# Mutating a nanobody against pyridoxamine 5'-phosphate oxidase

The target is a bacterial pyridoxamine 5'-phosphate oxidase: MAKQFPALDDKHIQFIEQQKLFFVATAADQGYVNVSPKGLDSLRIINKHTVAWLNLTGSGNESAAHILQNPRMTLMFCSFDKQPLILRLYGTATAIHPKDSDWPQYDGLFPDYRGARQIFLLSIELVQTSCGFAVPY

The starting nanobody, numbered sequentially along its chain: QVQLVESGGGLVQPGGSLRLSCAASGFTISDHAMTWVRQAPGKGPEWIAVIFLSGSTFRTDSTKGRFTISRDNAKNTLYLQMTSLKPEDTALYYCAKPRVRPGSPGYRGPGTQVTVSS

A model of the two together, with the target as the first chain:
């Protein structure tokens, strides 16, 4: 059964922190949807309404290009054990680049990684949980 | 209004220890990720550690495990336990409440000076 929440709660946060990876989905107005896996170490839960994730790609980033046209972003977390659960964070994202005047205010969230490309801030508009009957295991 | 005030800095000999405190008011520190950052003279800010809502932490490899972030939710206070201090740890240390969107005011304290010298 799917449930919807306006923000993260403590159980959502505990579930997220148990995962090794998560998925990011973005799309422009036209073209294909990007879905990319990310390691959980790139994610920081700032508060119950906001998460940040660090992008380290050196060859350019399709998610950043999508956000310029359409700021929607979804993060998905899946359980692959005997408790199949899908957690999705829906919202709007802002990209912060190393050249932005605000960048120094955000690099305190992450270690100094060589090759950092952007920090994405997701403003969470909806949290959804599903029982995960569709999750392959 | 959010206020952060650091204390516990000072002059210490190499190999010594200090515990820095960051007293928070105007918000509940367990509802927000909190960080320690340092800035040595002539250098940019360097992230030290973060503590999340759950109490989970990450810390920079550059301090080689010598520094530990923690908090006391009842006192609304963030800590940085520093051990085996070295001259290169000399810096202004401050705690920060990370911003939730671009263009919003940053929240950091004025900092506490740590000087490691024989």

Every structure and binding outcome here comes from computation, not measurement.

## 1. A33K

Is A33K, in the binder's CDR1, tolerated without loss of affinity?

Prediction: No, much of the affinity is lost. Binder A33 rests against target I46, and their backbones share a hydrogen bond. With lysine, no reliable pose emerges, probably because such a close approach leaves little room for a long, charged side chain. The starting design remains the template on which mutants are built.

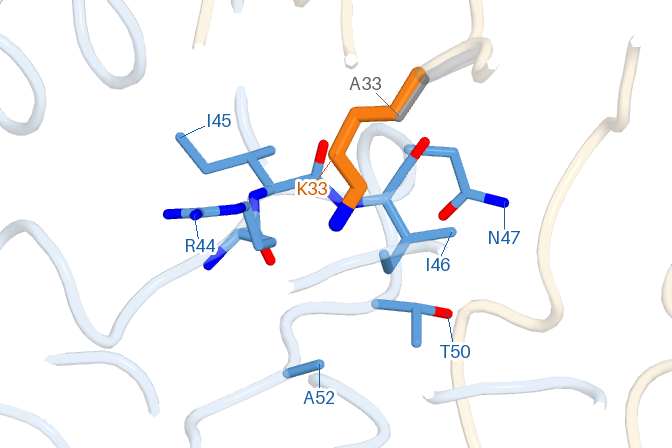
A33K laid onto the template's pose near target I46 and N47, with the old side chain gray, the new one orange and target residues blue. In every panel, a dashed line is a polar contact in that particular model; the discussion ignores those that don't recur across predictions.

## 2. V50K

What's the binding verdict on V50K in CDR2?

Prediction: Unfavorable, with far weaker binding. Binder V50 only grazes target L109, yet the lysine mutant cannot be placed with confidence. Burying a charge beside that leucine is a likely cost, and valine stays.

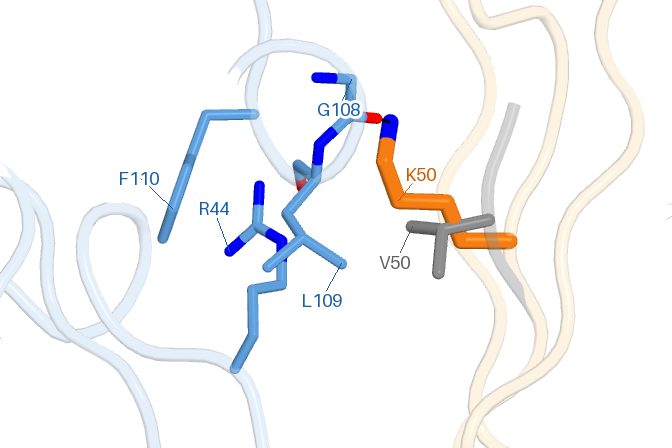
V50K near target R44, G108, L109 and F110.

## 3. L53D

Is L53D in CDR2 worth making?

Prediction: Probably not, as binding is expected to fall sharply. Binder L53 lies against target I13, N47 and K48, whereas the aspartate mutant has no dependable pose. The nearby lysine apparently cannot compensate for losing leucine's nonpolar surface. The template is unchanged.

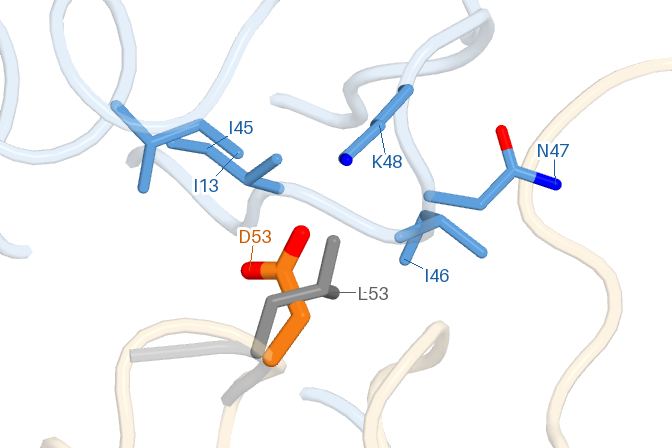
L53D laid onto the template's pose near target I13, N47 and K48.

## 4. S54F and G106E

Do S54F in CDR2 and G106E in CDR3 together reduce the binder's affinity?

Prediction: No, they raise it. Binder S54 hydrogen-bonds to target E17, while F54 instead packs along a helix at target D10, I13 and Q14. Binder G106 brushes target Q105, and E106 has no steady partner. Elsewhere, binder F58 moves from target R44 to F110 and P111, and binder L53 loses target I13.

The new aromatic packing is a plausible source of the gain, but the two effects cannot be separated. Both mutations enter the template.

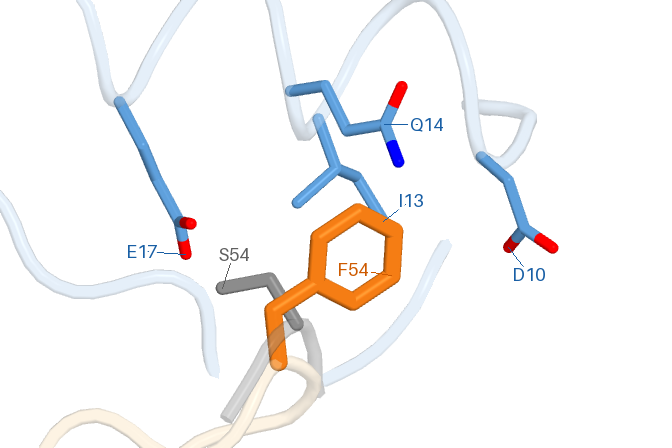
S54F near target D10, I13, Q14 and E17.

## 5. L53E and E106S

How do L53E and E106S affect the thermodynamic favorability of binding?

Prediction: It goes down. Binder L53 contacts target I45 and N47, but E53 keeps only N47. Binder S106 lightly touches target Q105, where E106 has no lasting contact. The pose shifts: binder W47 gains contacts with target G108, F110 and P111, while CDR1 loses its hold on target I46 and N47.

As with L53D, an acid may suit position 53 poorly, though E106S could contribute. Neither mutation is kept.

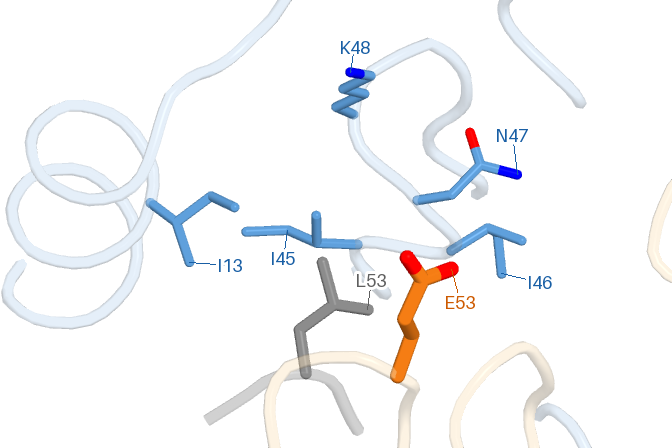
L53E near target I45, N47 and K48.

## 6. V100T

Is it correct to say that the CDR3 mutant V100T outperforms the template?

Prediction: No, binding is on par. Valine and threonine both sit against target T50. Their branched shapes are nearly identical, which may explain why the added hydroxyl matters little. The template keeps valine.

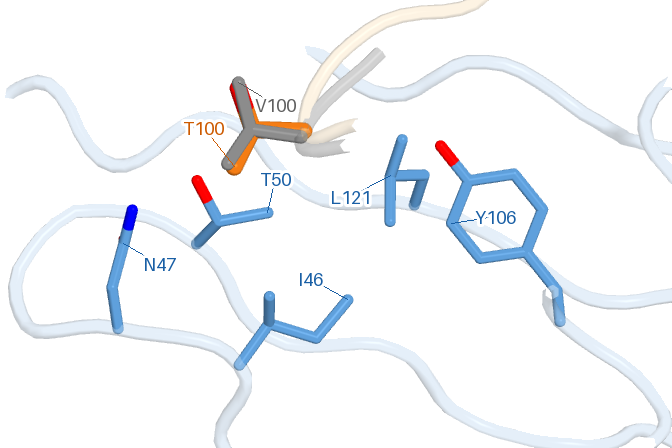
V100T near target I46, T50 and Y106.

## 7. D31N and F58D

Are D31N in CDR1 and F58D in CDR2 tolerated without loss of affinity?

Prediction: No, the loss is large. Binder position 31 skims target I46, N47 and K48 both before and after. Binder F58 packs against target F110 and P111; aspartate keeps P111 and forms a salt bridge with target R44, but lies close to the negative charge of target D112.

Repulsion and reduced nonpolar packing may outweigh the salt bridge, although a role for D31N cannot be excluded. The pair is dropped.

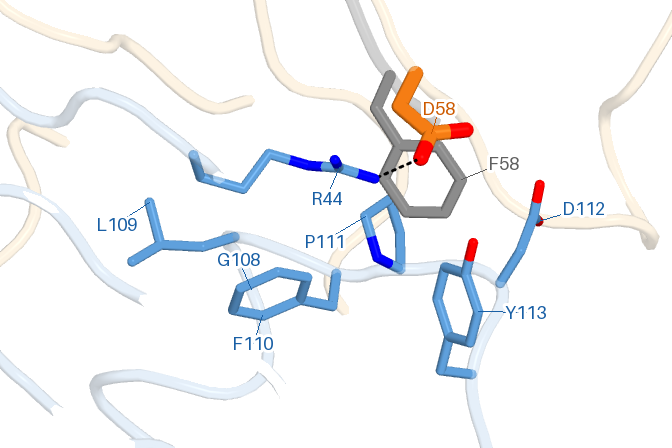
F58D near target R44, F110, P111 and D112.

## 8. R99N

What's the binding verdict on R99N in CDR3?

Prediction: Favorable, with far stronger binding. Binder R99 forms a salt bridge with target D102 and leans on target Q105. Asparagine gives up both but retains the backbone hydrogen bonds to target Q105 and Y106. That glutamine also gains a backbone hydrogen bond with binder S104 and packing from binder E106, while binder P102 loses target I96.

A compact side chain may let the loop settle better against this helix. R99N joins the template.

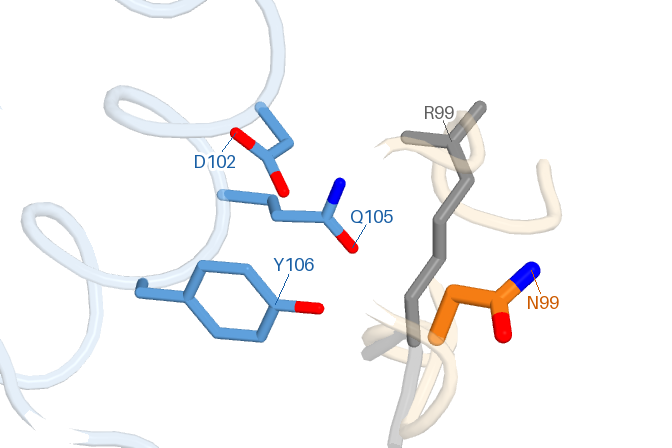
R99N near target D102, Q105 and Y106.

## 9. F52W

Would F52W in CDR2 be worthwhile?

Prediction: Probably not, since a steep fall in binding is expected. Binder F52 rests on target R44, and tryptophan keeps that contact while also reaching target L109. Binder T60 gains target P111, and binder F58 loses target F110. These contacts do not readily explain so large a loss, though the bigger ring may crowd its neighbors. Phenylalanine stays.

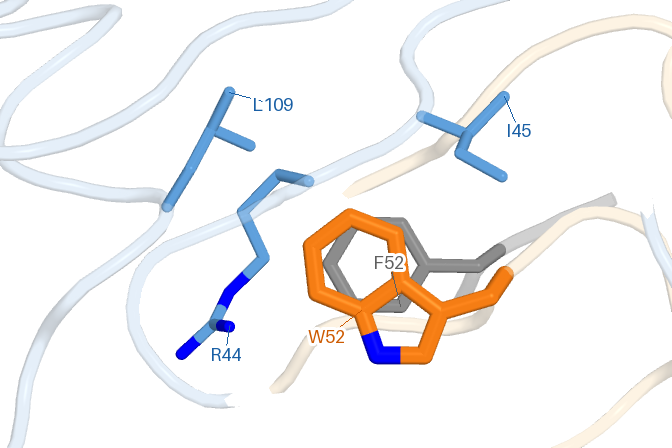
F52W near target R44, I45 and L109.

## 10. V50S and G103K

Do V50S in CDR2 and G103K in CDR3 reduce affinity for the target?

Prediction: Yes, greatly. In this template binder V50 packs against target L109, whereas serine only grazes target G108 and L109. Binder K103 keeps glycine's backbone hydrogen bond to target D102 and adds a salt bridge with target D100. Binder W47 moves away from target P104 and Q105 toward P111.

Lost nonpolar packing at position 50 is a reasonable suspect, but this mutant alone cannot show it. Neither mutation is carried forward.

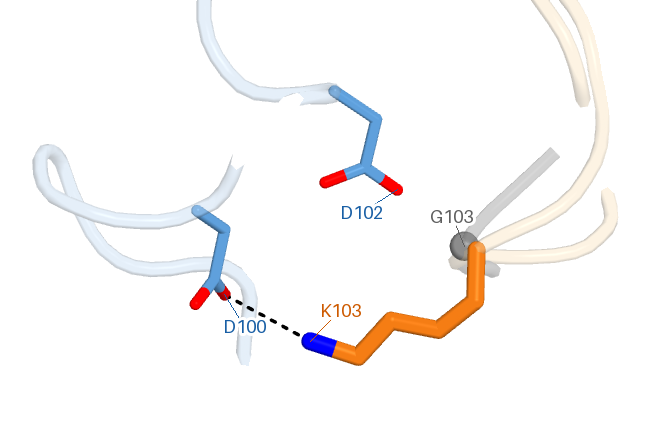
G103K near target D100 and D102.

## 11. F54D

How is the thermodynamic favorability of binding affected by F54D?

Prediction: It drops a long way. Binder F54 covers target D10 and Q14, and with aspartate no trustworthy pose is found. Removing the ring and placing an acid near target D10 and E17 probably both hurt. The template retains F54.

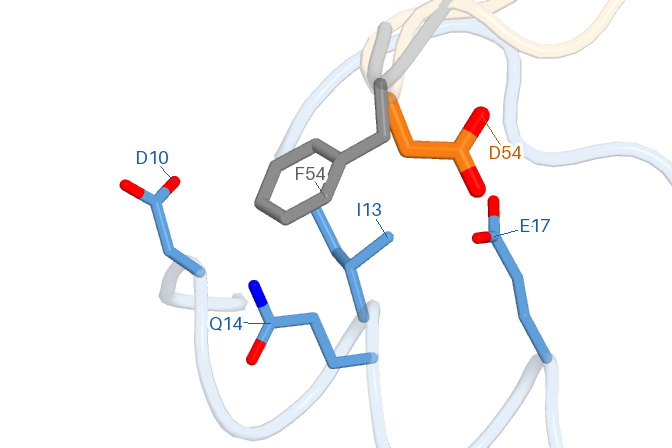
F54D laid onto the template's pose near target D10, Q14 and E17.

## 12. F58V

Is it correct that the F58V mutant binds better than the template?

Prediction: Yes, it outperforms the template. Binder F58 contacts target F110 and P111, while valine sits against target P111 and D112. Binder V50 now reaches that proline too. A small, uncharged side chain seems to fit this loop without the repulsion that aspartate would bring. F58V is carried forward.

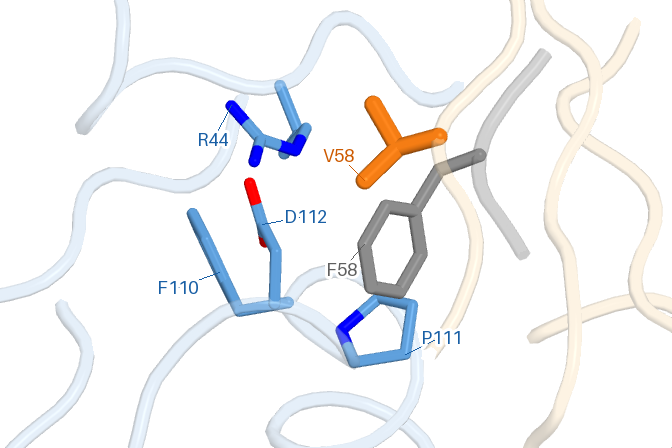
F58V near target F110, P111 and D112.

## 13. N99Y

Can the binder take N99Y without losing affinity?

Prediction: No, affinity falls heavily. The backbone hydrogen bonds from binder N99 to target Q105 and Y106 give way to tyrosine packing against target D102, Q105 and Y106. Binder P98 and R101 gain contacts, evidently without compensating. Since asparagine also beats arginine, bulk at this position may disturb the loop's fit. N99 stays.

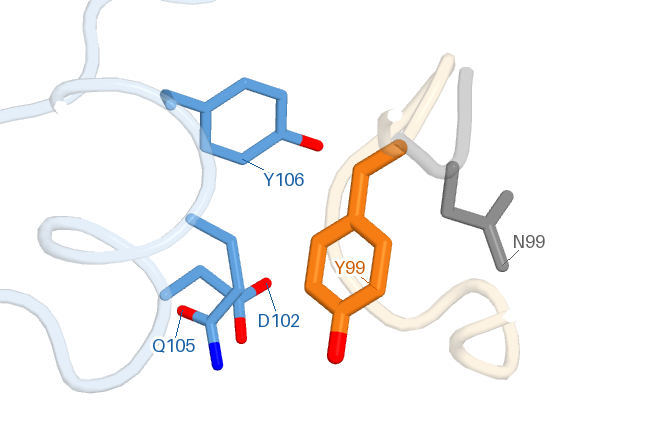
N99Y near target D102, Q105 and Y106.

## 14. V100T

What's the binding verdict on V100T now that the template carries N99 and V58?

Prediction: Indifferent, with no real change. Binder V100 now touches both target I46 and T50, while threonine touches only T50. The similar shape again appears sufficient, and the template is left as it is.

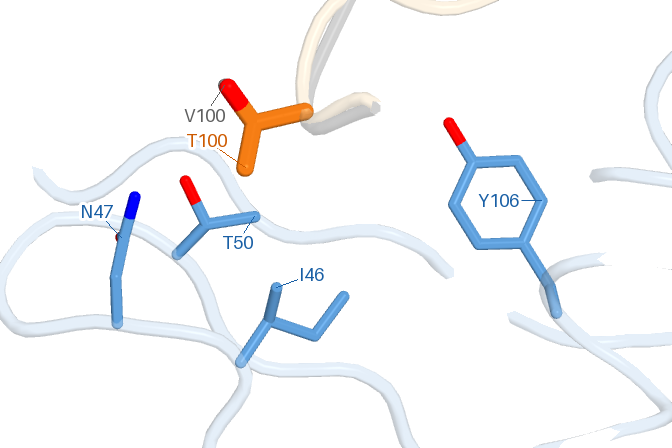
V100T near target I46, N47 and T50.

## 15. P102Y and P105Q

Is the CDR3 pair P102Y and P105Q worth making?

Prediction: Probably not, because binding is expected to weaken severely. Binder P102 sits on target strand residues T94 and L121, and binder P105 makes only glancing contact with target Q105. The mutant yields no convincing pose. Proline restricts the backbone, so the replacements may disrupt the loop's shape, but either could be responsible. Both prolines remain.

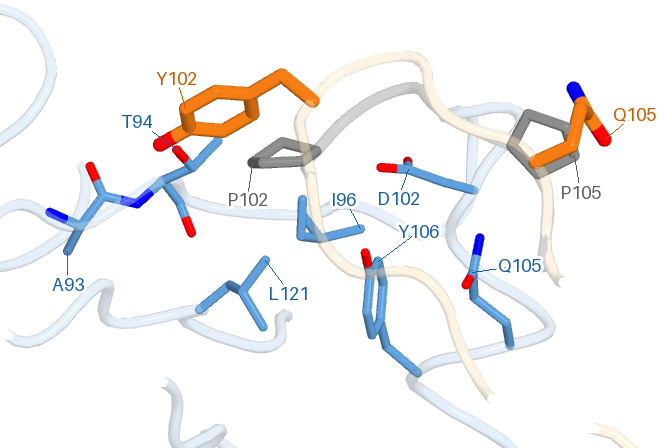
P102Y and P105Q laid onto the template's pose near target T94, Q105 and L121.

## 16. G103K

Does G103K on its own reduce the binder's affinity?

Prediction: No, it leaves it about the same. Lysine preserves glycine's backbone hydrogen bond to target D102, this time without a salt bridge to target D100. This points to V50S as the likelier cause of the loss in mutant 10, although the templates differ at position 58. Glycine is retained.

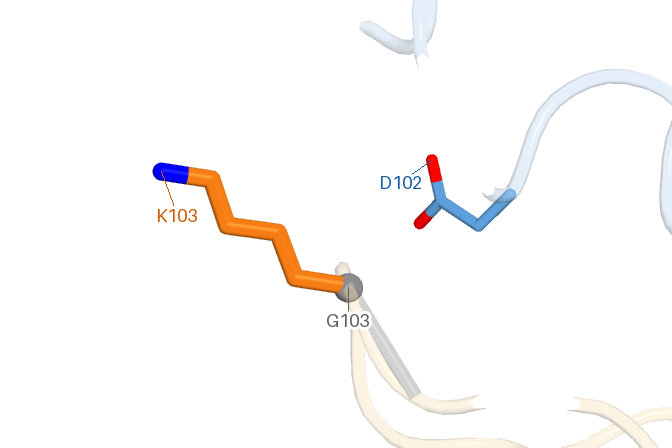
G103K near target D102.

## 17. V100N

What does V100N do to the thermodynamic favorability of binding?

Prediction: It lowers it substantially. Of valine's contacts with target I46 and T50, asparagine keeps only T50, and binder W47 loses target Q105. Threonine also gives up target I46 without penalty, so that contact alone is no explanation. The position may need the beta-branched shape shared by valine and threonine. V100 stays.

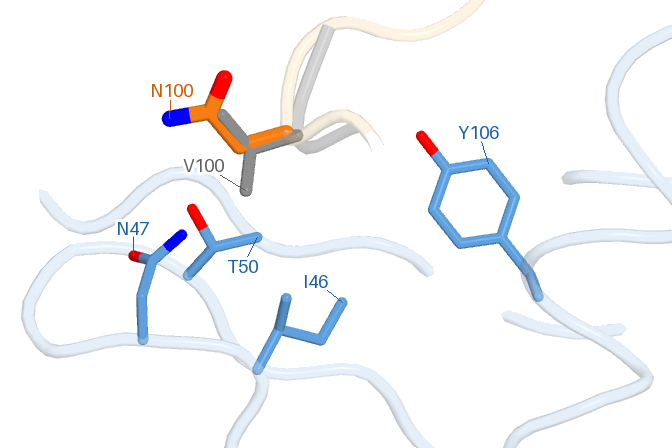
V100N near target I46, N47 and T50.

## 18. F54D

Is it correct to say that F54D improves on the template that carries V58?

Prediction: No, it underperforms by a wide margin. The packing of binder F54 against target D10 and Q14 disappears, and aspartate sits close to the like charge of target E17. This supports the repulsion inferred for mutant 11. The mutation is not kept.

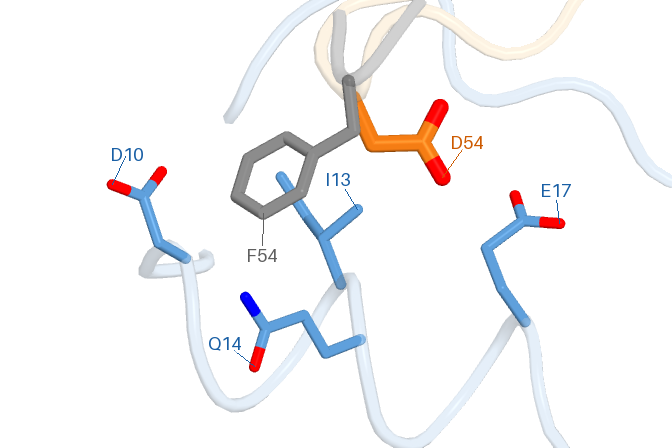
F54D near target D10, Q14 and E17.

## The resulting design

The best design of the series carries S54F, F58V, R99N and G106E. It has a confidently modelled interface and is predicted to bind far better than the start.

Its sequence: QVQLVESGGGLVQPGGSLRLSCAASGFTISDHAMTWVRQAPGKGPEWIAVIFLFGSTVRTDSTKGRFTISRDNAKNTLYLQMTSLKPEDTALYYCAKPNVRPGSPEYRGPGTQVTVSS

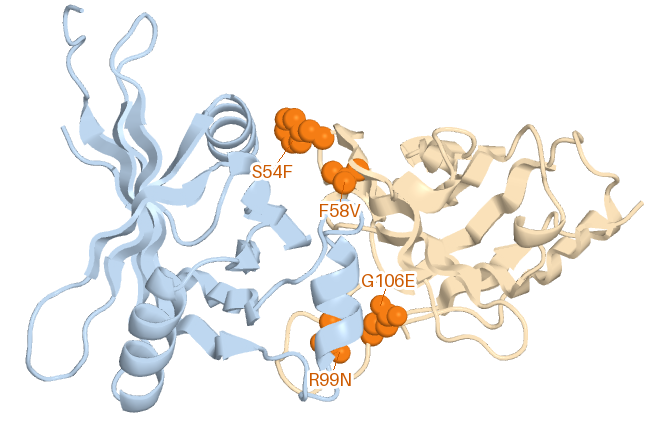
The final complex, with the target pale blue, the binder pale orange and side chains that differ from the start as orange spheres.

## What this target wants from a binder

In CDR1, the predictions favor a small residue at position 33, where the binder's backbone meets target I46. In CDR2 they favor nonpolar side chains of suitable size: binder V50 and V58 around target L109 and P111, binder F52 on target R44, binder L53 on target N47, and binder F54 on target D10 and Q14. Framework W47 adds packing against target P104, Q105 and G108.

In CDR3, they favor a compact asparagine at 99, with backbone hydrogen bonds to target Q105 and Y106, and valine or threonine at 100 beside target T50. Binder P102 and P105 seem worth keeping, though they are only tested together. Position 103 accepts glycine or lysine.

The predictions argue against lysine at binder positions 33 and 50, aspartate at 53, 54 and probably 58, tryptophan at 52, bulky residues at 99 and asparagine at 100. Serine at 50 is also suspect. Across this surface, close fit and backbone hydrogen bonds appear to matter more than added salt bridges.